Shaping a minibinder for an MPN domain protein

The target is an MPN domain-containing protein, or possibly one domain of it, from an unclassified Nitrospirota bacterium.

Target sequence: MGPESFREMVEHLRAHAPNEACGILAGRDGRVVRVYPMTNVEPTPYSYFMDPKEQFAVMKEMRKEGLSLVGIYHSHPCTTPYPSRKDRDLAFYPEAATVIVSFRDPGEPEARAYRIVEDRVTPIPIIVPGSPGRVGEKSEKLSAA

The site spans helices and loops. It includes the target's aromatic Phe49, Phe56, Phe92 and Tyr93, acidic Glu42, Asp51 and Asp89, and basic Lys53, Lys60, Arg63 and Lys86. A 65-residue minibinder meets it with two helices.

Starting binder: MSEDERIDEAKDLAFLIYMVLIRLVRAYFKYRSGEISSEEYEERKLTNLQYLQDLFILLMAFIQR

A model of the two together, with the target as the first chain:
Amino acid sequence: MGPESFREMVEHLRAHAPNEACGILAGRDGRVVRVYPMTNVEPTPYSYFMDPKEQFAVMKEMRKEGLSLVGIYHSHPCTTPYPSRKDRDLAFYPEAATVIVSFRDPGEPEARAYRIVEDRVTPIPIIVPGSPGRVGEKSEKLSAA
Amino acid sequence: MSEDERIDEAKDLAFLIYMVLIRLVRAYFKYRSGEISSEEYEERKLTNLQYLQDLFILLMAFIQR
């Protein structure tokens, strides 16, 4: 995912702490080209539910733009970026990456990505190529994967 | 809009309805197991039924046009 998309995702999630926030990562061939910040209709520090009306509208827009679902992201304001039991039980899109950004340390957000199929959690690397100012810090962003 | 695009939209709506139904079922079993109170269960039930109503309205509008 591009460095601007990564920044957009993190700043969206940061703006809603101490509640979880969520969104959609859209793109082509596993590459994120667009971020859709979404409304969490159950805003708590430990759970989220993406507004179903917004999700429908975004899916329609993605189809018009020739984009597919690359990932679904949300935040853990107080815990590690590892998927909770709820996150695993409610991973309805197994072909999409689950991206979690932890603000357990607010000064150093930690991003991780996973593939979740049934009860199996497999780490996926987050790759942020092509940013002059941020690419040189790959270890911080990639260590989060 | 082509007929194929309309079918894809209907599939998206059906899947969202399925997701909300699963949330209702999970809430019921959490109540039956004692994990959540009857008051919390009634609140979750009401909220998720409202999500279903919204999605059903979208589906009805889709069918009528």

All structures and binding outcomes here are computed, not measured. Swaps always refer to binder residues, and each candidate is made from, and compared with, the best design so far.

The first candidate swaps Asp8 to Tyr and Arg23 to Ile. Asp8 rests against the target's Arg63, while Arg23 forms a salt bridge with Glu42 and touches Phe49. This variant is a better binder: agree or disagree? Disagree; it is predicted to bind worse. No reliable pose emerges. Losing the salt bridge may matter, but either swap could be responsible.

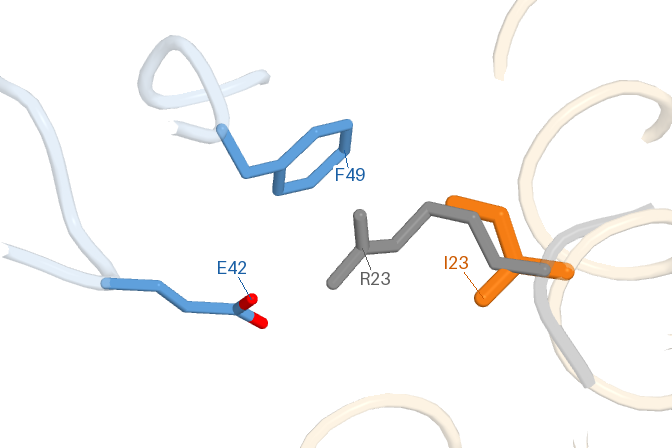
Arg23 to Ile, overlaid on the earlier pose near Glu42 and Phe49, with the old side chain gray, the new one orange and target residues blue. Only one of the repeated predictions is pictured each time, with dashes for its possible hydrogen bonds; the description keeps to bonds found in a majority of the models.

Now take Arg23 to His with Leu58 to Met, in the second helix, where the leucine only grazes the target's Lys53 and Phe56. Is binding tighter, looser or the same? Tighter, in the prediction, and both swaps are kept. His23 gives up the salt bridge but stays against Phe49, and Met58 settles on Phe56. Better packing on these rings may outweigh the lost charge pair, though neither swap is isolated.

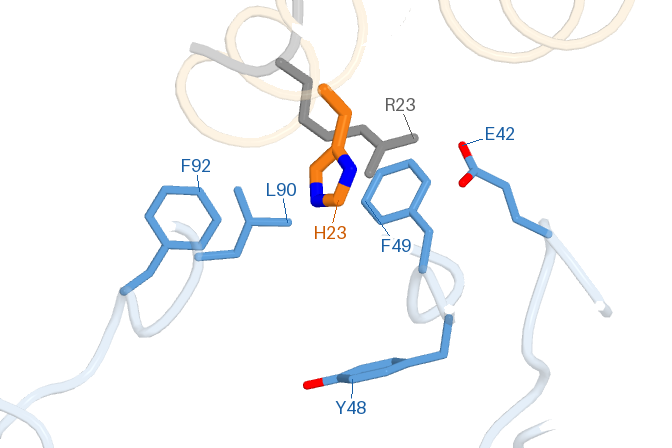
Arg23 to His, with target residues including Glu42, Phe49 and Phe92.

Glu9, in the first helix, lies against the target's Phe56 and Lys60. How does Glu9 to Gln change predicted affinity? It probably leaves it unchanged, so Glu9 stays. The similarly sized glutamine touches the same residues, suggesting that a negative charge is dispensable here.

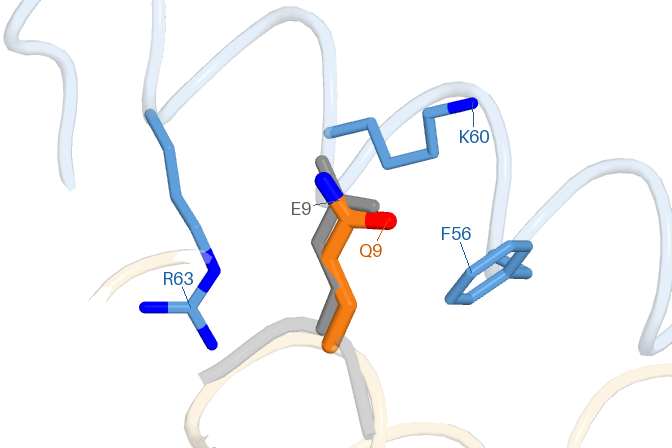
Glu9 to Gln, near the target's Phe56, Lys60 and Arg63.

Ile22 sits against the target's Phe92. Would Ile22 to Ser make a stronger or a weaker binder? Weaker, the model suggests. Serine hardly reaches the ring, and a new hydrogen bond from His23 to the target's Glu42 does not compensate. Phe92 apparently needs a larger, nonpolar neighbor.

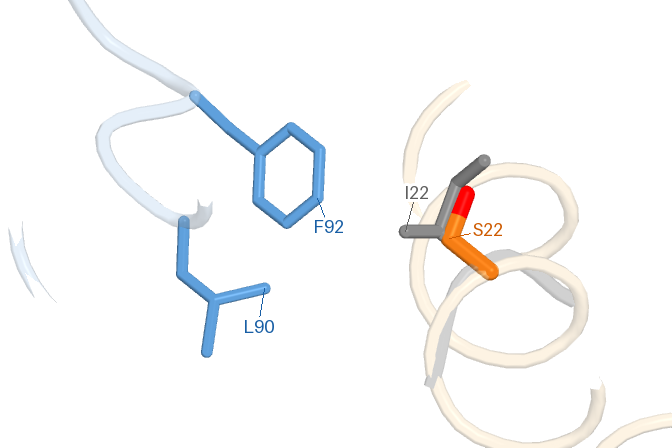
Ile22 to Ser, beside the target's Leu90 and Phe92.

Consider Glu9 to Lys, again at the position facing the target's Phe56 and Lys60. Agree or disagree that it improves binding? Disagree; predicted binding is far worse, with no dependable pose. Since neutral glutamine is tolerated, the likely trouble is a positive charge close to the target's Lys60 and Arg63.

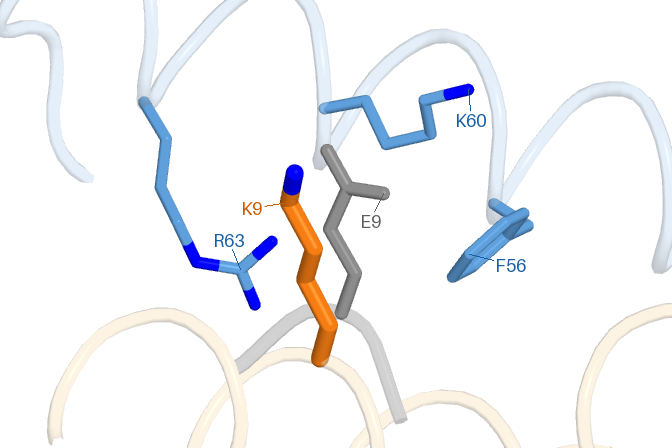
Glu9 to Lys, with the target's Phe56, Lys60 and Arg63.

Another candidate pairs His23 to Asn with Met58 to Leu. The outgoing residues contact the target's Phe49 and Phe56, respectively. What is the verdict: tighter, looser or the same? Looser, as computed. Both contacts persist, and Asn23 adds a hydrogen bond to Glu42, so the contacts alone do not explain the decline.

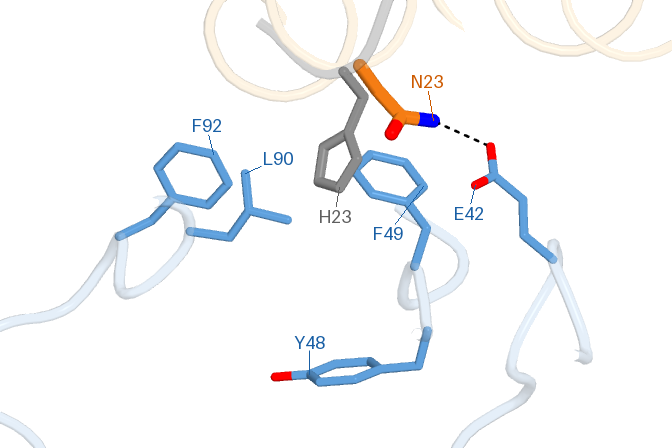
His23 to Asn, among target residues including Glu42, Phe49 and Phe92.

Met19 lies against the target's Phe92 and Tyr93, while Ala27 has no lasting contact. What do Met19 to Glu and Ala27 to Ser do to affinity? It is expected to stay about level, and neither is kept. Glu19 holds both rings and hydrogen bonds to Tyr93. Ser27 brushes the target's Glu42, which gains hydrogen bonds from the binder's His23 and Asn48. The cost of burying a charge may cancel these gains.

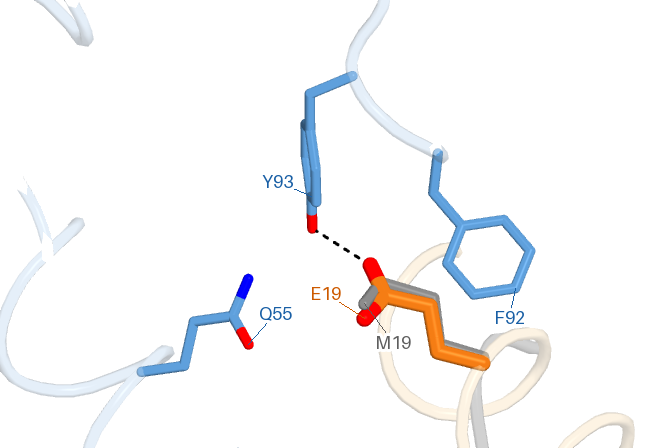
Met19 to Glu, near the target's Gln55, Phe92 and Tyr93.

Leu13 contacts the target's Phe56, and Asn48 lightly touches Glu42 and Phe49. Would Leu13 to Phe with Asn48 to Phe bind more strongly or more weakly? Much more weakly, the prediction suggests, and no convincing pose appears. Either new ring might crowd the interface, but the blame cannot be assigned.

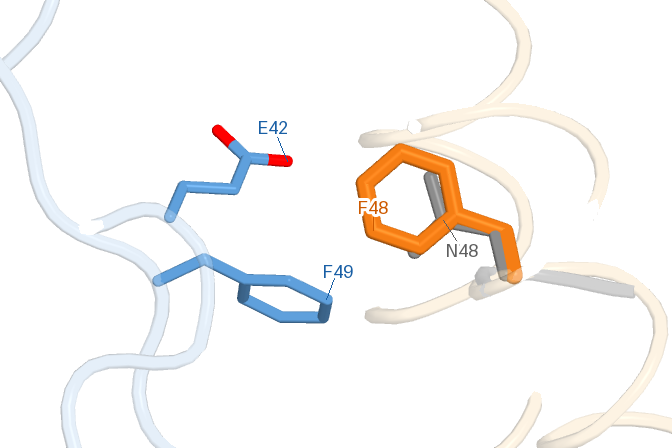
Asn48 to Phe, overlaid on the earlier pose beside the target's Glu42 and Phe49.

The binder's Lys30 sits near a like charge, the target's Lys86. Suppose someone claims that Lys30 to Asp gives a better binder. Do you agree? The model disagrees: binding is about equal, so Lys30 stays. Asp30 does form a salt bridge with Lys86, but such pairs often contribute little when water can reach them.

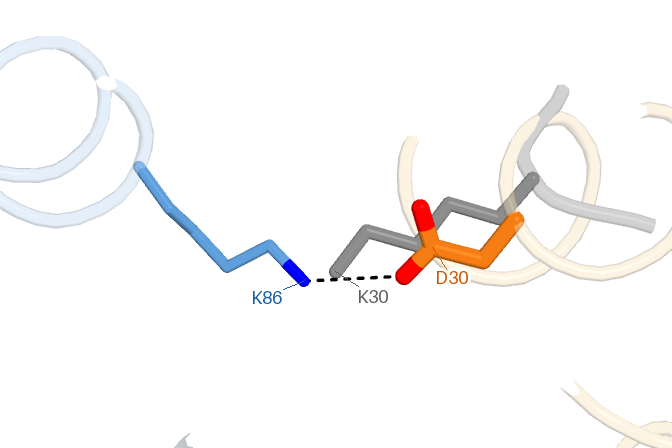
Lys30 to Asp, opposite the target's Lys86.

Try Met19 to Gln, where methionine meets the target's Phe92 and Tyr93. Tighter, looser or the same? Tighter, by prediction, and Gln19 is carried forward. It keeps both aromatic contacts and hydrogen bonds to Tyr93. Glutamate made that bond too, without a net gain, so being uncharged may be the advantage, although that candidate also carried Ser27.

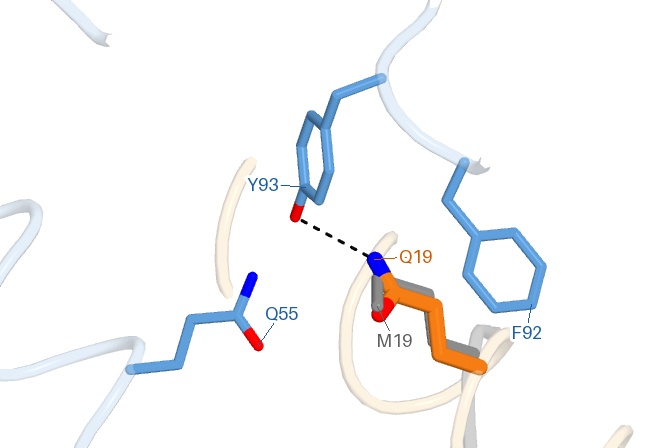
Met19 to Gln, with the target's Gln55, Phe92 and Tyr93.

Arg26 now leans on the target's Leu90. Tyr51 lies across the target's Val41, Asp51, Pro52 and Lys53, hydrogen bonding to the aspartate. How do Arg26 to Glu and Tyr51 to Arg affect affinity? Predicted affinity drops sharply. Glu26 pairs with Lys86, but Arg51 retains only Val41 and Pro52, and Gln19 loses Tyr93. The tyrosine's broad ring may be hard to replace, though both swaps could contribute.

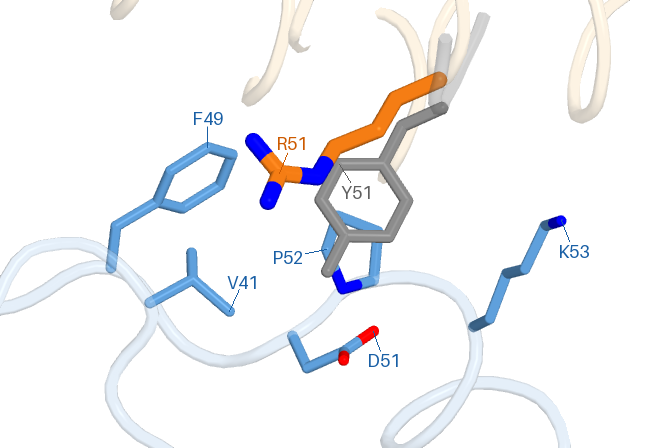
Tyr51 to Arg, near the target's Val41, Phe49, Asp51, Pro52 and Lys53.

Asp8 touches the target's Arg63, and Glu9 touches Phe56 and Lys60. Would Asp8 to Asn with Glu9 to Gln be a stronger or a weaker binder? Stronger, it seems from the model, and both are kept. The amides preserve those contacts, while the binder's Glu5 gains a salt bridge to Arg63 and Leu55 eases off Pro52. Gln9 alone made no difference earlier, pointing to Asn8 or the combination, perhaps through less crowding of negative charges.

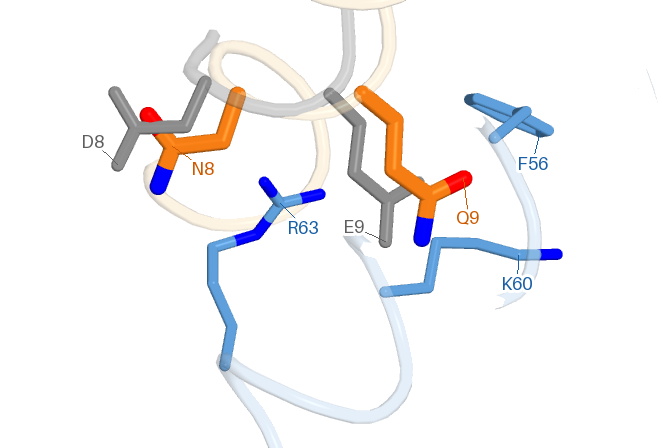
Asp8 to Asn and Glu9 to Gln, facing the target's Phe56, Lys60 and Arg63.

Next come Gln9 to Ala and Leu55 to Val. The glutamine contacts the target's Phe56 and Lys60, and the leucine just skims Pro52. This candidate binds better: agree or disagree? Disagree; it is computed to bind far worse. Ala9 keeps Phe56 but loses Lys60, Val55 still skims Pro52, and the bridge from Glu5 to Arg63 disappears. Lost reach may matter, as may valine's poorer fit in helices.

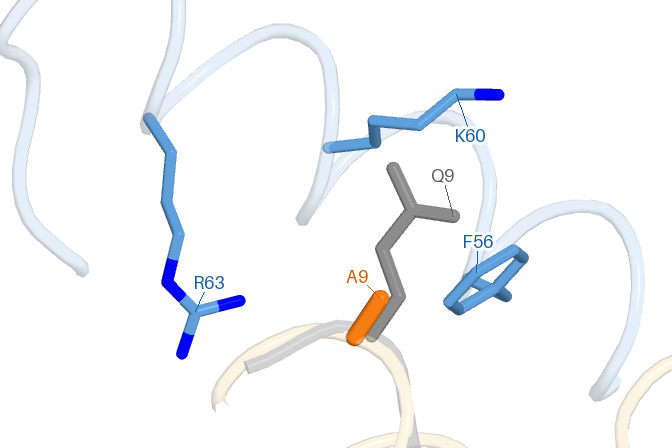
Gln9 to Ala, beside the target's Phe56, Lys60 and Arg63.

Asp12 touches the target's Phe56 and forms a salt bridge with Arg63, while Arg44 forms one with the target's Glu42. What is your verdict on Asp12 to Glu with Arg44 to Tyr: tighter, looser or the same? Much looser, the prediction says. Glu12 keeps the same contacts, whereas Tyr44 touches Glu42 without pairing charges. That loss is a plausible cause, but the longer Glu12 could also strain the fit.

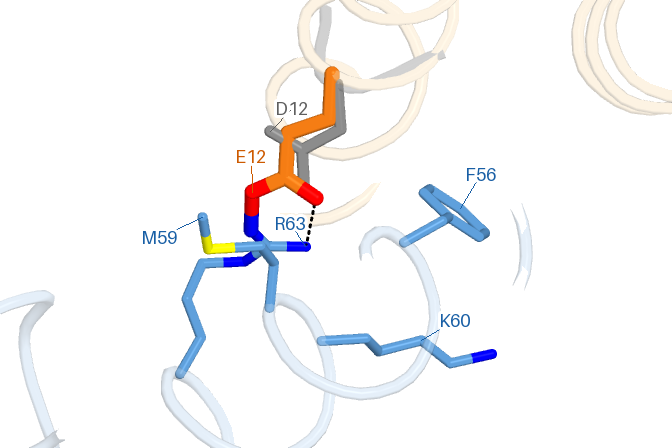
Asp12 to Glu, with the target's Phe56, Met59, Lys60 and Arg63.

Asn48 only brushes the target's Phe49, and Phe62 makes no consistent contact. How do Asn48 to His and Phe62 to Val change affinity? They probably raise it, in the model, and both are kept. His48 rests against Phe49 and hydrogen bonds to Glu42, while Gln19 gains a hydrogen bond to the target's Gln55. Histidine's polar ring seems suited to this mixed surface. Val62 stays clear of the target, though an indirect effect is possible.

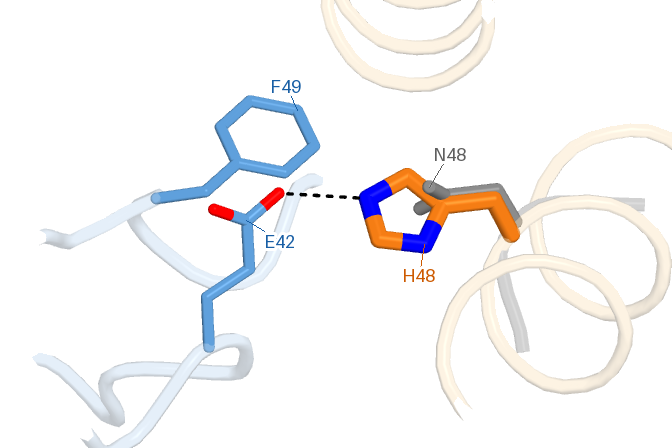
Asn48 to His, beside the target's Glu42 and Phe49.

His23 now hydrogen bonds to the target's Glu42 and touches Phe49 and Phe92. Arg26 pairs with Asp89 and touches Leu90. Would His23 to Asn with Arg26 to Tyr bind more strongly or more weakly? Neither; predicted binding seems equivalent, so neither is kept. Asn23 keeps Phe49 and hydrogen bonds to Glu42 and Lys86, and Tyr26 lies against Lys86. These gains may offset the lost Asp89 bridge and the hydrogen bonds that Gln19 and His48 give up.

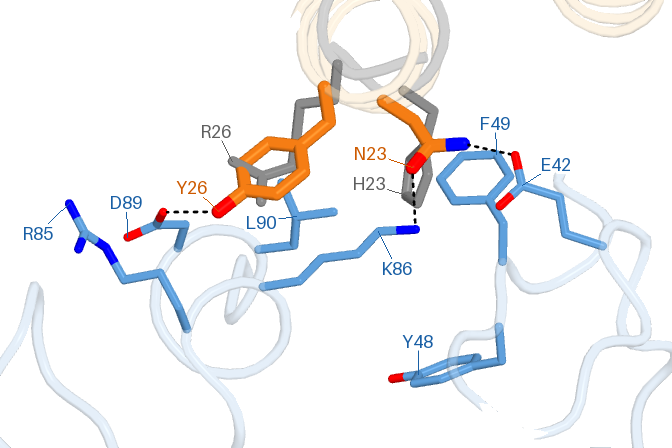
His23 to Asn and Arg26 to Tyr, among target residues including Glu42, Phe49, Lys86 and Asp89.

The best design overall carries Asn8, Gln9, Gln19, His23, His48, Met58 and Val62. It is predicted to bind far better than the start, with a confidently modelled interface.

Final binder: MSEDERINQAKDLAFLIYQVLIHLVRAYFKYRSGEISSEEYEERKLTHLQYLQDLFIMLMAVIQR

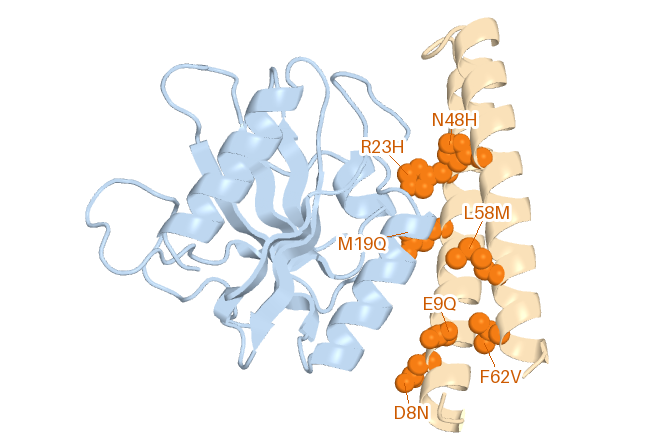
The final complex, with the target pale blue, the binder pale orange and side chains that differ from the start shown as orange spheres.

The predictions favor a binder that covers the target's aromatic rings and satisfies the polar groups beside them. Around Phe56, the binder uses nonpolar Leu13, Leu16 and Met58. Around Phe92 and Tyr93 it uses Phe15, Tyr18, a sizable nonpolar residue at 22 and a neutral hydrogen bonder at 19. Phe15, Leu16 and Tyr18 are never varied, so their roles rest on contacts alone.

Near the target's Glu42 and Phe49, the favored designs have histidines at binder positions 23 and 48, supported by Arg44, with Tyr51 covering the patch around Pro52. Near the target's Lys60 and Arg63, they have amides at 8 and 9, with Glu5 and Asp12 supplying salt bridges.

The predictions most clearly disfavor lysine at binder position 9 and serine at 22. Paired swaps also advise caution about phenylalanines at 13 and 48, shortening 9 and 55, lengthening Asp12, and replacing Arg44 or Tyr51. An added salt bridge to the target's Lys86 brings no predicted gain.